The starting design is a helical minibinder of 63 residues, set against a glycosyltransferase from an unclassified Rogerhendrixvirus. Every structure and binding outcome here comes from computation, not measurement.

Starting design: MIFKNKKEFIKFVKEVRKKYKIKNPDFVEYALLIFEIASDDGDVNERLAKAIVKRVYEMAKNR

Target: MGTMKVPSLPIAEGIVPIPRVIHQVWVGGQPPYWVRQLWLRWDAFGVKNDFEVRRWTDNNTEHTISWRVAQEHNLTAVQMADFLRIEILALQGGLYMDSDTMPLRDLSSWVGLRPGWLAHGQSWLNSGEPTVSNAMIGMPKGTAFMSELFEHAVKALDRGVKNTFDIAGPKAYRRLLTDDMGIEVAHEDAFPAFREKQKRAERSLGRPMTVDELKVMYPAARVAHLSAESWVEGKIERRALDV

Structure prediction before any mutation:
């Protein structure tokens, strides 16, 4: 077992609200066009619903502990993004949203003075038990959960763990989550994990679904998690962003 | 003030671009795209229009 050089992420004392900030991450090069279009929809959402939207890219993450860990352990972009979201939420709080998501409905009920929360995961990632996702997360800053999760993830790297899910992915979250932490697993209706019916619909349509169509398919969902296949299969004109 | 259509909003954005000497070639285009998304659910008042332009300015500055 090697010596750990894990700086502890700070833990807040007392009750801290989840701030009205949305964090998105894309590292390891320029985001592709379809991601940039989804980012634009999140920018519009933020303006309409009074959320600040913050983007974390190669240009503004070199100061982070996650960047140092990624260099020291030669992490992939996906692995570095798993560390970054934990660090960002620990230091700043707010909502983390994967860059392949689309906002459907307001998120005011998912911030403020309430428990931190994780999106519901796909059951096939777990042998029949409820799972969690790290794709969409709400946290106040300074939770013990985020701090312990980051420490666990660095220790997993030092022990030579290779599986991304076990290092800082959904399995790490599930392993460390206990009932006494007060962290809520959101109902899958709010942040749906399963996209199979969406994929089937888009293949049948020969185009990506519109926001209105997604809202009909997901009547309670706040955010839709999209598939890269849906965007690649569609040749929808993304209005002037193709330049 | 309510921006009833693209032309009124584009005029506003071009005035802001000129006033603040914004040179990013995508500034008007991005502002218009956000306006179109925002206007799907209702009218865009002056406060919201300013917020759109401010966001696009921040995006252009932090490229």
């Amino acid at each position: 077992m090697g010596t750990m050089k894990v700086p502890s992420l700070p833990i807040a004392e007392g009750i801290v609200p989840i701030p009205r900030v949305i964090h998105q991450v894309w590292v390891g090069g320029q985001p592709p066009y379809w991601v940039r279009q989804l980012w634009l929809r999140w920018d519009a959402f933020g303006v309409k619903n009074d959320f600040e939207v913050r983007r974390w890219t190669d240009n503004n993450t070199e100061h982070t502990i996650s960047w140092r860990v990624a260099q020291e352990h030669n992490l992939t972009a996906v692995q570095m993004a798993d560390f970054l979201r934990i660090e960002i939420l620990a230091l700043q709080g707010g909502l983390y949203m994967d860059s392949d998501t689309m906002p459907l409905r307001d998120l005011s009920s998912w911030v403020g003075l309430r428990p931190g929360w994780l999106a519901h995961g796909q059951s096939w990632l777990n042998s029949g038990e409820p799972t969690v996702s790290n794709a969409m997360i709400g946290m106040p800053k300074g939770t013990a959960f985020m701090s312990e999760l980051f420490e666990h993830a660095v220790k997993a790297l030092d022990r030579g763990v290779k599986n991304t899910f076990d290092i800082a992915g959904p399995k790490a979250y599930r392993r460390l989550l206990t009932d006494d932490m007060g962290i809520e697993v959101a109902h899958e209706d709010a942040f749906p994990a399963f996209r199979e019916k969406q994929k089937r619909a888009e293949r049948s349509l020969g185009r990506p679904m519109t926001v209105d169509e997604l809202k009909v398919m997901y009547p309670a969902a706040r955010v839709a998690h999209l598939s890269a296949e849906s965007w690649v299969e569609g040749k929808i004109e993304r209005r002037a962003l193709d330049v | 003030m309510i921006f009833k259509n693209k032309k009124e909003f584009i005029k506003f954005v071009k005035e802001v671009r000129k006033k603040y000497k914004i040179k990013n070639p995508d500034f008007v285009e991005y502002a218009l795209l956000i306006f179109e998304i925002a206007s799907d659910d209702g009218d865009v008042n002056e406060r919201l229009a300013k917020a759109i332009v401010k966001r696009v300015y921040e995006m252009a500055k932090n490229r």

The binder lays its second and third helices against a target helix. From helix 2, L33 rests on target L40 and L241, I34 on target L40 and A44, and I37 on target R41 and A44, while A38 touches target K48 and hydrogen-bonds to it through the backbone. From helix 3, L48 covers target V47 and K48. Binder R55 lies across target D43 and V47, forming a salt bridge with the former and a hydrogen bond to the backbone of target V53.

## Step 1: E29D and R55L

With E29D and R55L, the design is predicted to bind worse. Binder E29 has no lasting target contact, whereas leucine at 55 cannot supply arginine's salt bridge or hydrogen bond. That loss plausibly outweighs any relief of repulsion from the target's own nearby R55, but the variant has no reliable pose and neither substitution is tested alone.

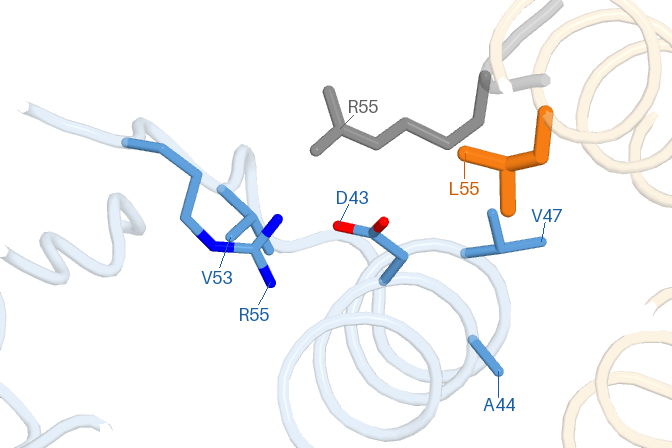
Binder R55L near target D43, V47, V53 and R55, with the old side chain in gray, the new one in orange and target residues in blue. These views use one predicted model apiece and draw its polar contacts as dashes; the text counts only contacts that most of the models share.

## Step 2: I52R

I52R is predicted to destabilize the complex. The isoleucine only grazes target V47, yet with arginine the binder cannot be placed with confidence. A long, charged side chain may be hard to accommodate beside this nonpolar residue. The starting design remains the parent sequence.

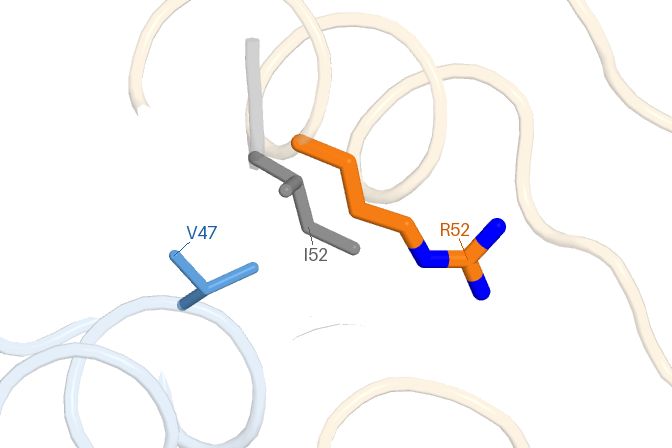
Binder I52R beside target V47.

## Step 3: L48I, A51G and N62E

Together, L48I, A51G and N62E are predicted to stabilize the complex, and all three enter the parent sequence. Binder I48 keeps target V47 but releases K48, position 51 still only brushes V47, and position 62 stays out of contact.

The pose shifts, so that binder R47 hydrogen-bonds to the backbone of target V47 and K48, and binder A38 meets V47 while losing its bond to K48. Binder R55 lets go of target V47 and V53. The gain may come from this reseating, which cannot be assigned to one substitution.

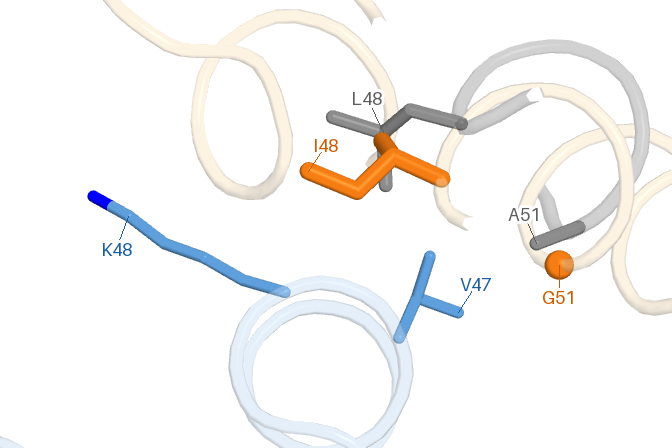
Binder L48I and A51G with target V47 and K48.

## Step 4: A38E

The A38E variant is predicted to bind far worse. Alanine's methyl group sits against target V47, and with glutamate no dependable pose emerges. The likely difficulty is fitting a longer, charged side chain where the two helices approach closely.

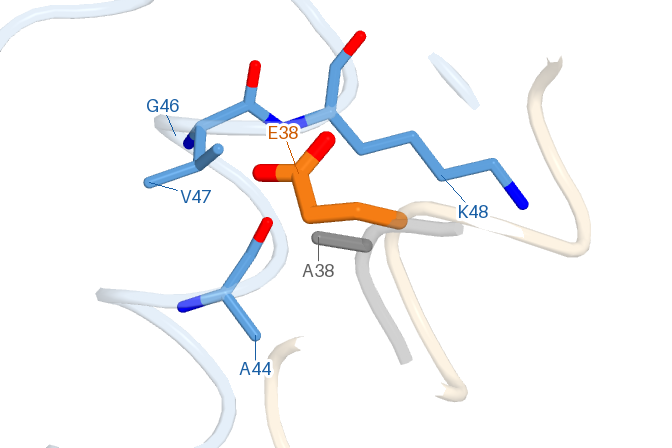
Binder A38E, overlaid on the parent's pose, near target A44, V47 and K48.

## Step 5: I48R

I48R leaves predicted binding about the same, and the parent sequence keeps isoleucine. Arginine gives up target V47 but lies along target K48 and hydrogen-bonds to its backbone. The exchange appears even, suggesting that this position has room for a long side chain that finds a polar partner.

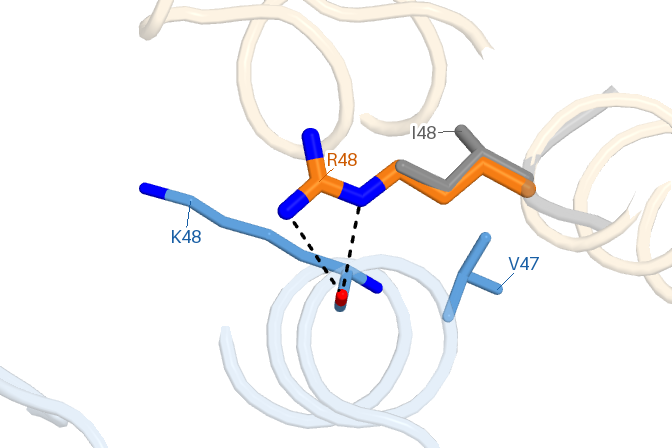
Binder I48R next to target V47 and K48.

## Step 6: L33Y and I52W

Pairing L33Y with I52W is predicted to destabilize the complex severely. In the parent, binder L33 rests on target L40 and binder I52 skims target V47, while the variant has no convincing placement. Aromatic rings may be too bulky at one or both sites.

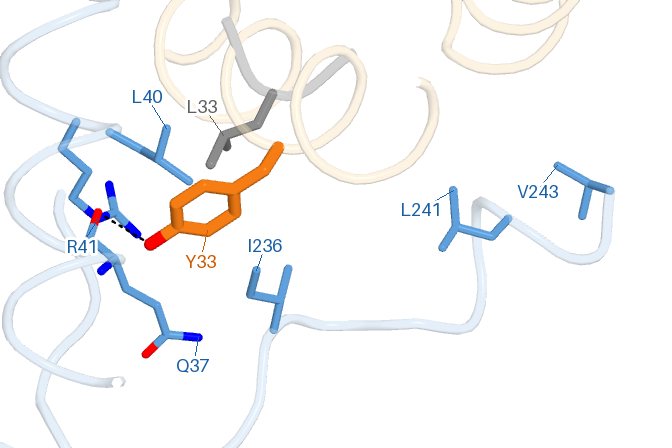
Binder L33Y among target L40, R41, L241 and V243.

## Step 7: I34R

With I34R, the design is predicted to bind much worse. Isoleucine covers target L40 and A44 in the middle of the interface, and the arginine variant finds no reliable pose. Burying a charge on this nonpolar patch is probably costly, and target R41 nearby could add repulsion.

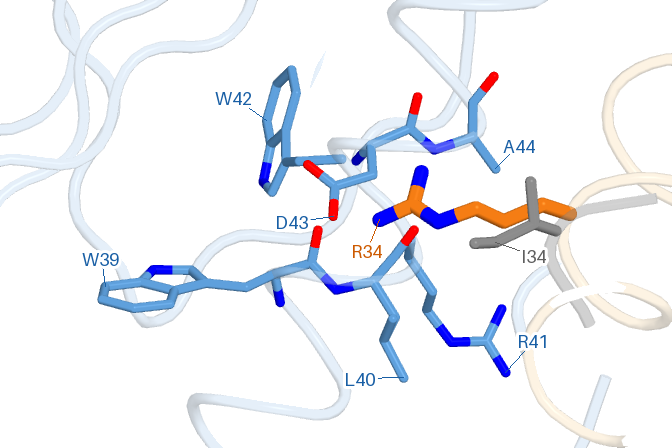
Binder I34R, superimposed on the parent's pose, with target L40, R41, D43 and A44.

## Step 8: I37L and I48T

The combination of I37L and I48T is predicted to bind worse. Leucine at 37 keeps the contacts with target R41 and A44, but threonine at 48 hardly reaches target V47, and binder R47 loses a salt bridge to target D50. The contacts point toward the smaller, more polar threonine, although this step alone cannot separate the two.

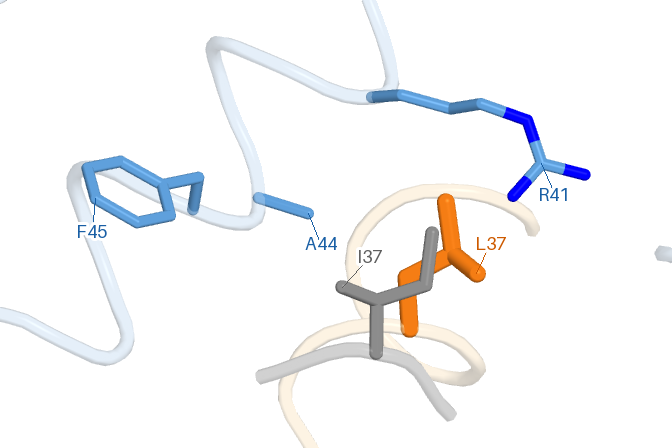
Binder I37L by target R41, A44 and F45.

## Step 9: A38Q and R47W

A38Q and R47W are predicted to destabilize the complex greatly, leaving its pose uncertain. Glutamine may crowd the spot where alanine meets target V47. Tryptophan cannot reproduce binder R47's salt bridge to target D50 and is unlikely to keep its bonds to the backbone of target V47 and K48. Either substitution could be responsible.

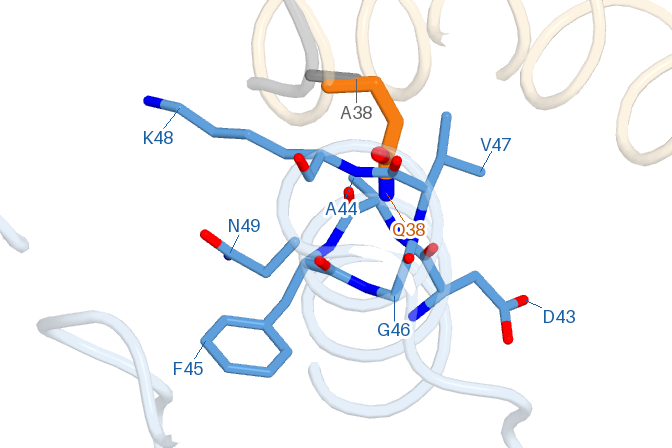
Binder A38Q, laid onto the parent's pose, near target A44, V47 and K48.

## Step 10: A38G

A38G is predicted to make binding far worse. Glycine removes the methyl group that touches target V47, and no trustworthy pose remains. It also tends to loosen helices, so lost packing and a frayed end of helix 2 are both plausible. Taken with A38E, this suggests that position 38 needs a compact, nonpolar side chain.

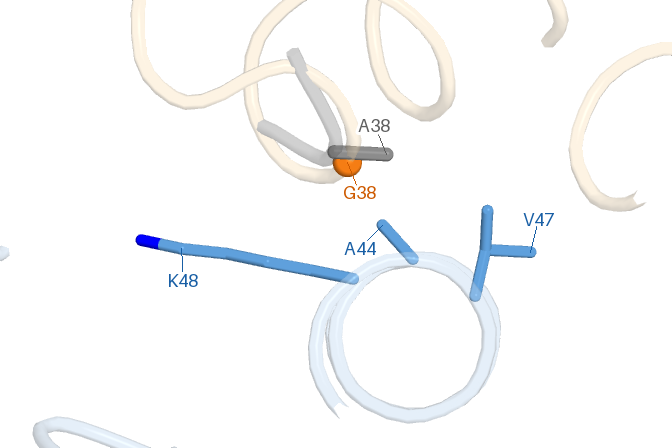
Binder A38G facing target A44, V47 and K48.

## Step 11: S39D

The S39D design is predicted to bind worse. The serine, in the loop after helix 2, lightly touches target K48, but aspartate makes no steady contact. Binder D41 forms a salt bridge with that lysine instead, while binder A38 loses target V47 and binder R47 loses its bridge to target D50. The new charge pair apparently does not repay those losses.

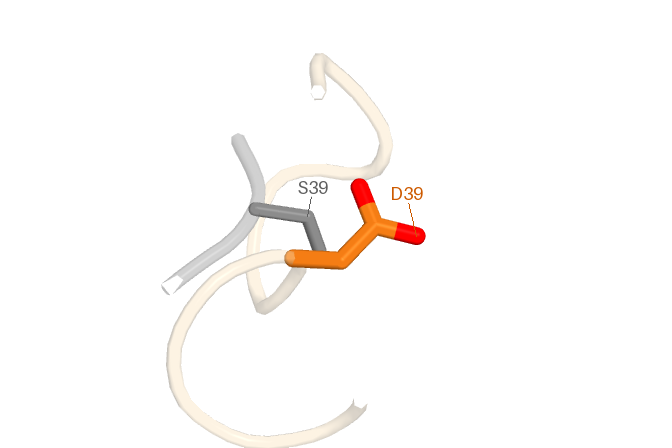
Binder S39D, with no target residue near enough to draw.

## Step 12: R47E and G51L

Introducing R47E and G51L is predicted to destabilize the complex. Glutamate loses all of arginine's contacts with target V47, K48 and D50, perhaps repelled by the aspartate, and leucine at 51 still only grazes V47. In the shifted pose, binder I37 reaches target L40 and the backbones of binder G42 and D43 bond to target K48, but binder A38 leaves target V47. These gains seem too small to compensate.

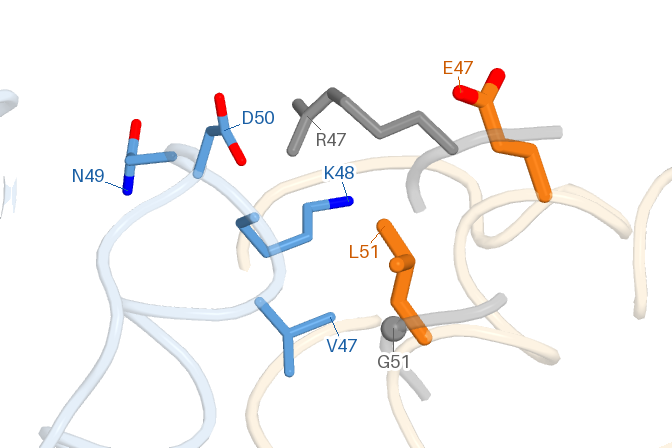
Binder R47E and G51L alongside target V47, K48, N49 and D50.

## Step 13: I34V and R55E

Carrying I34V and R55E, the design is predicted to bind far worse and has no settled pose. Valine offers less surface to target L40 and A44, while glutamate puts a negative charge where arginine pairs with target D43. Charge repulsion is an appealing explanation, but the valine may share the cost.

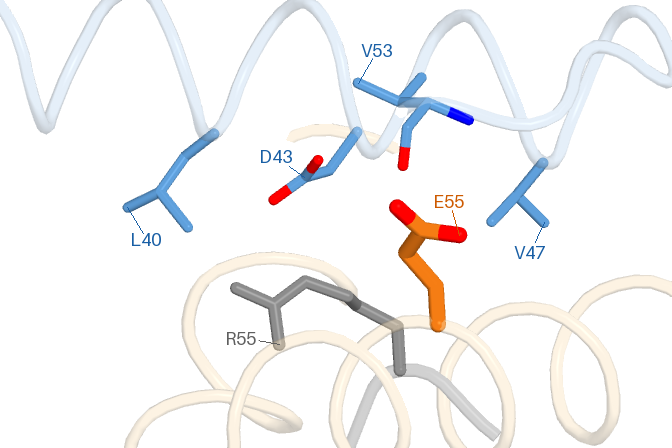
Binder R55E with target L40, D43, V47 and V53.

## Step 14: I37L

On its own, I37L is predicted to stabilize the complex, and it joins the parent sequence. Leucine touches the same target R41 and A44, but its different branching may let helix 2 settle more favorably. Binder A38 gains target A44, and binder E29 gains a hydrogen bond to target Y33 and a salt bridge to target R238. This result implicates I48T in the decline at step 8.

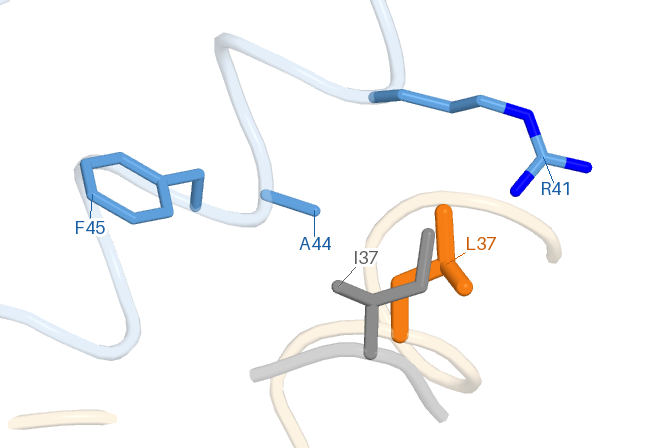
Binder I37L against target R41, A44 and F45.

## Step 15: A38V and R55K

With A38V and R55K, the design is predicted to bind better, and both are carried forward. Valine spans target A44, V47 and K48, consistent with a preference for compact, nonpolar side chains here. Lysine keeps the salt bridge to target D43, adds contact with V47 and avoids the close approach to target R55.

The pose shifts, bringing binder Y30 and I34 onto target D43, with a hydrogen bond from the tyrosine. Binder D26 and E29 lose their bridges to target R238, and E29 its bond to target Y33, so those links appear dispensable. Neither substitution can take sole credit.

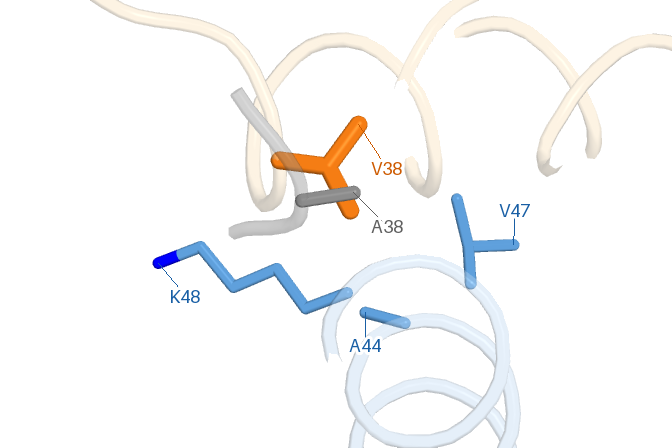
Binder A38V beside target A44, V47 and K48.

## Step 16: I52L and E58K

I52L and E58K are predicted to stabilize the complex, and both pass into the parent sequence. Leucine sits against target V47, which isoleucine only brushes. At binder position 58, a glutamate close to the like-charged target E52 becomes a lysine that lies against it and hydrogen-bonds to the backbone of target V53. Closer packing and relief of repulsion may both contribute.

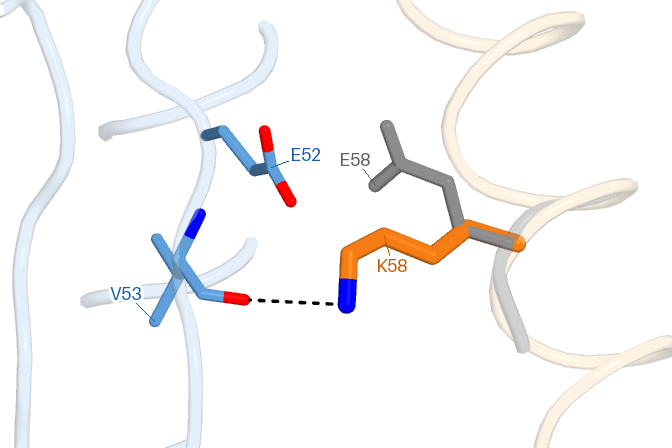
Binder E58K near target E52 and V53.

## Step 17: D26L, Y30V and R63W

The variant with D26L, Y30V and R63W is predicted to bind far worse and cannot be positioned reliably. Binder D26 only skims target R239, L241 and D242, and binder R63 has no lasting contact. Binder Y30, however, covers target L40, D43 and V243 and hydrogen-bonds to D43. Valine lacks both its reach and its hydroxyl, making Y30V the likeliest cause, though it is not isolated.

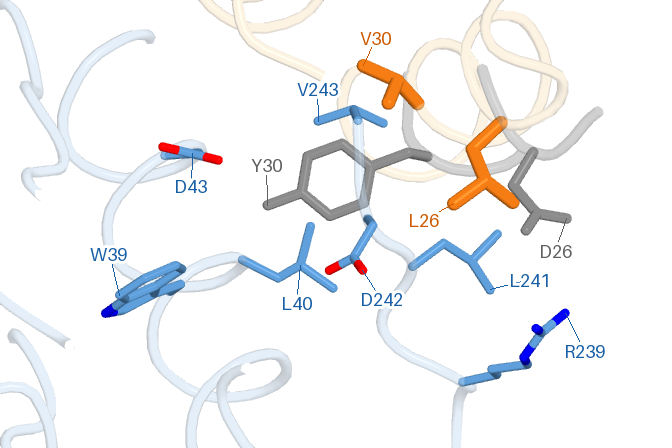
Binder Y30V and D26L, overlaid on the parent's pose, with target L40, D43, R239, L241, D242 and V243.

## The final design and what the target favors

The best design is the one from step 16, carrying I37L, A38V, L48I, A51G, I52L, R55K, E58K and N62E. It is predicted to bind far better than the start, with a confidently modelled interface.

Final design: MIFKNKKEFIKFVKEVRKKYKIKNPDFVEYALLIFELVSDDGDVNERIAKGLVKKVYKMAKER

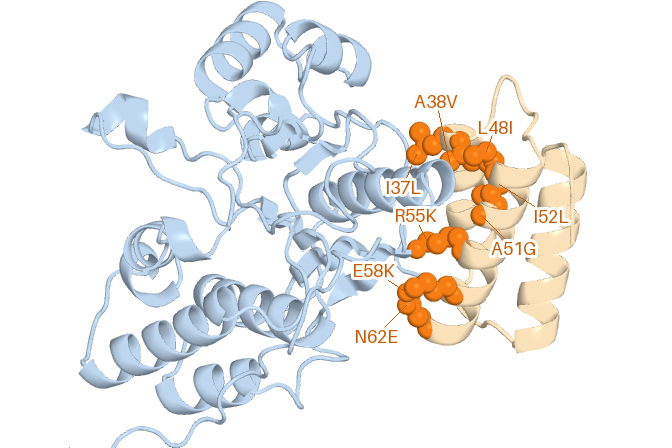
The whole final complex, with the target in pale blue, the binder in pale orange and side chains that differ from the start as orange spheres.

The predictions favor an aliphatic surface over the target's L40, A44 and V47, supplied by binder L33, I34, L37, V38 and L52, with I48 alongside on target K48. Shape matters within that surface: leucine outperforms isoleucine at 37, and position 38 suits alanine or valine.

Around this core, the favored design meets target D43 with binder Y30 and K55, places binder K58 by target E52 and V53, and reaches the backbone of target K48 with binder R47. Positive side chains at 47, 55 and 58 and tyrosine at 30 therefore look worth keeping, although that evidence comes from combined substitutions.

On the binder, the predictions argue most directly against arginine at 34 or 52, glutamate or glycine at 38, aspartate at 39 and threonine at 48. With less certainty, they also disfavor aromatic bulk at 33 and 52, glutamine at 38, and negative charge facing target D43, D50 or E52.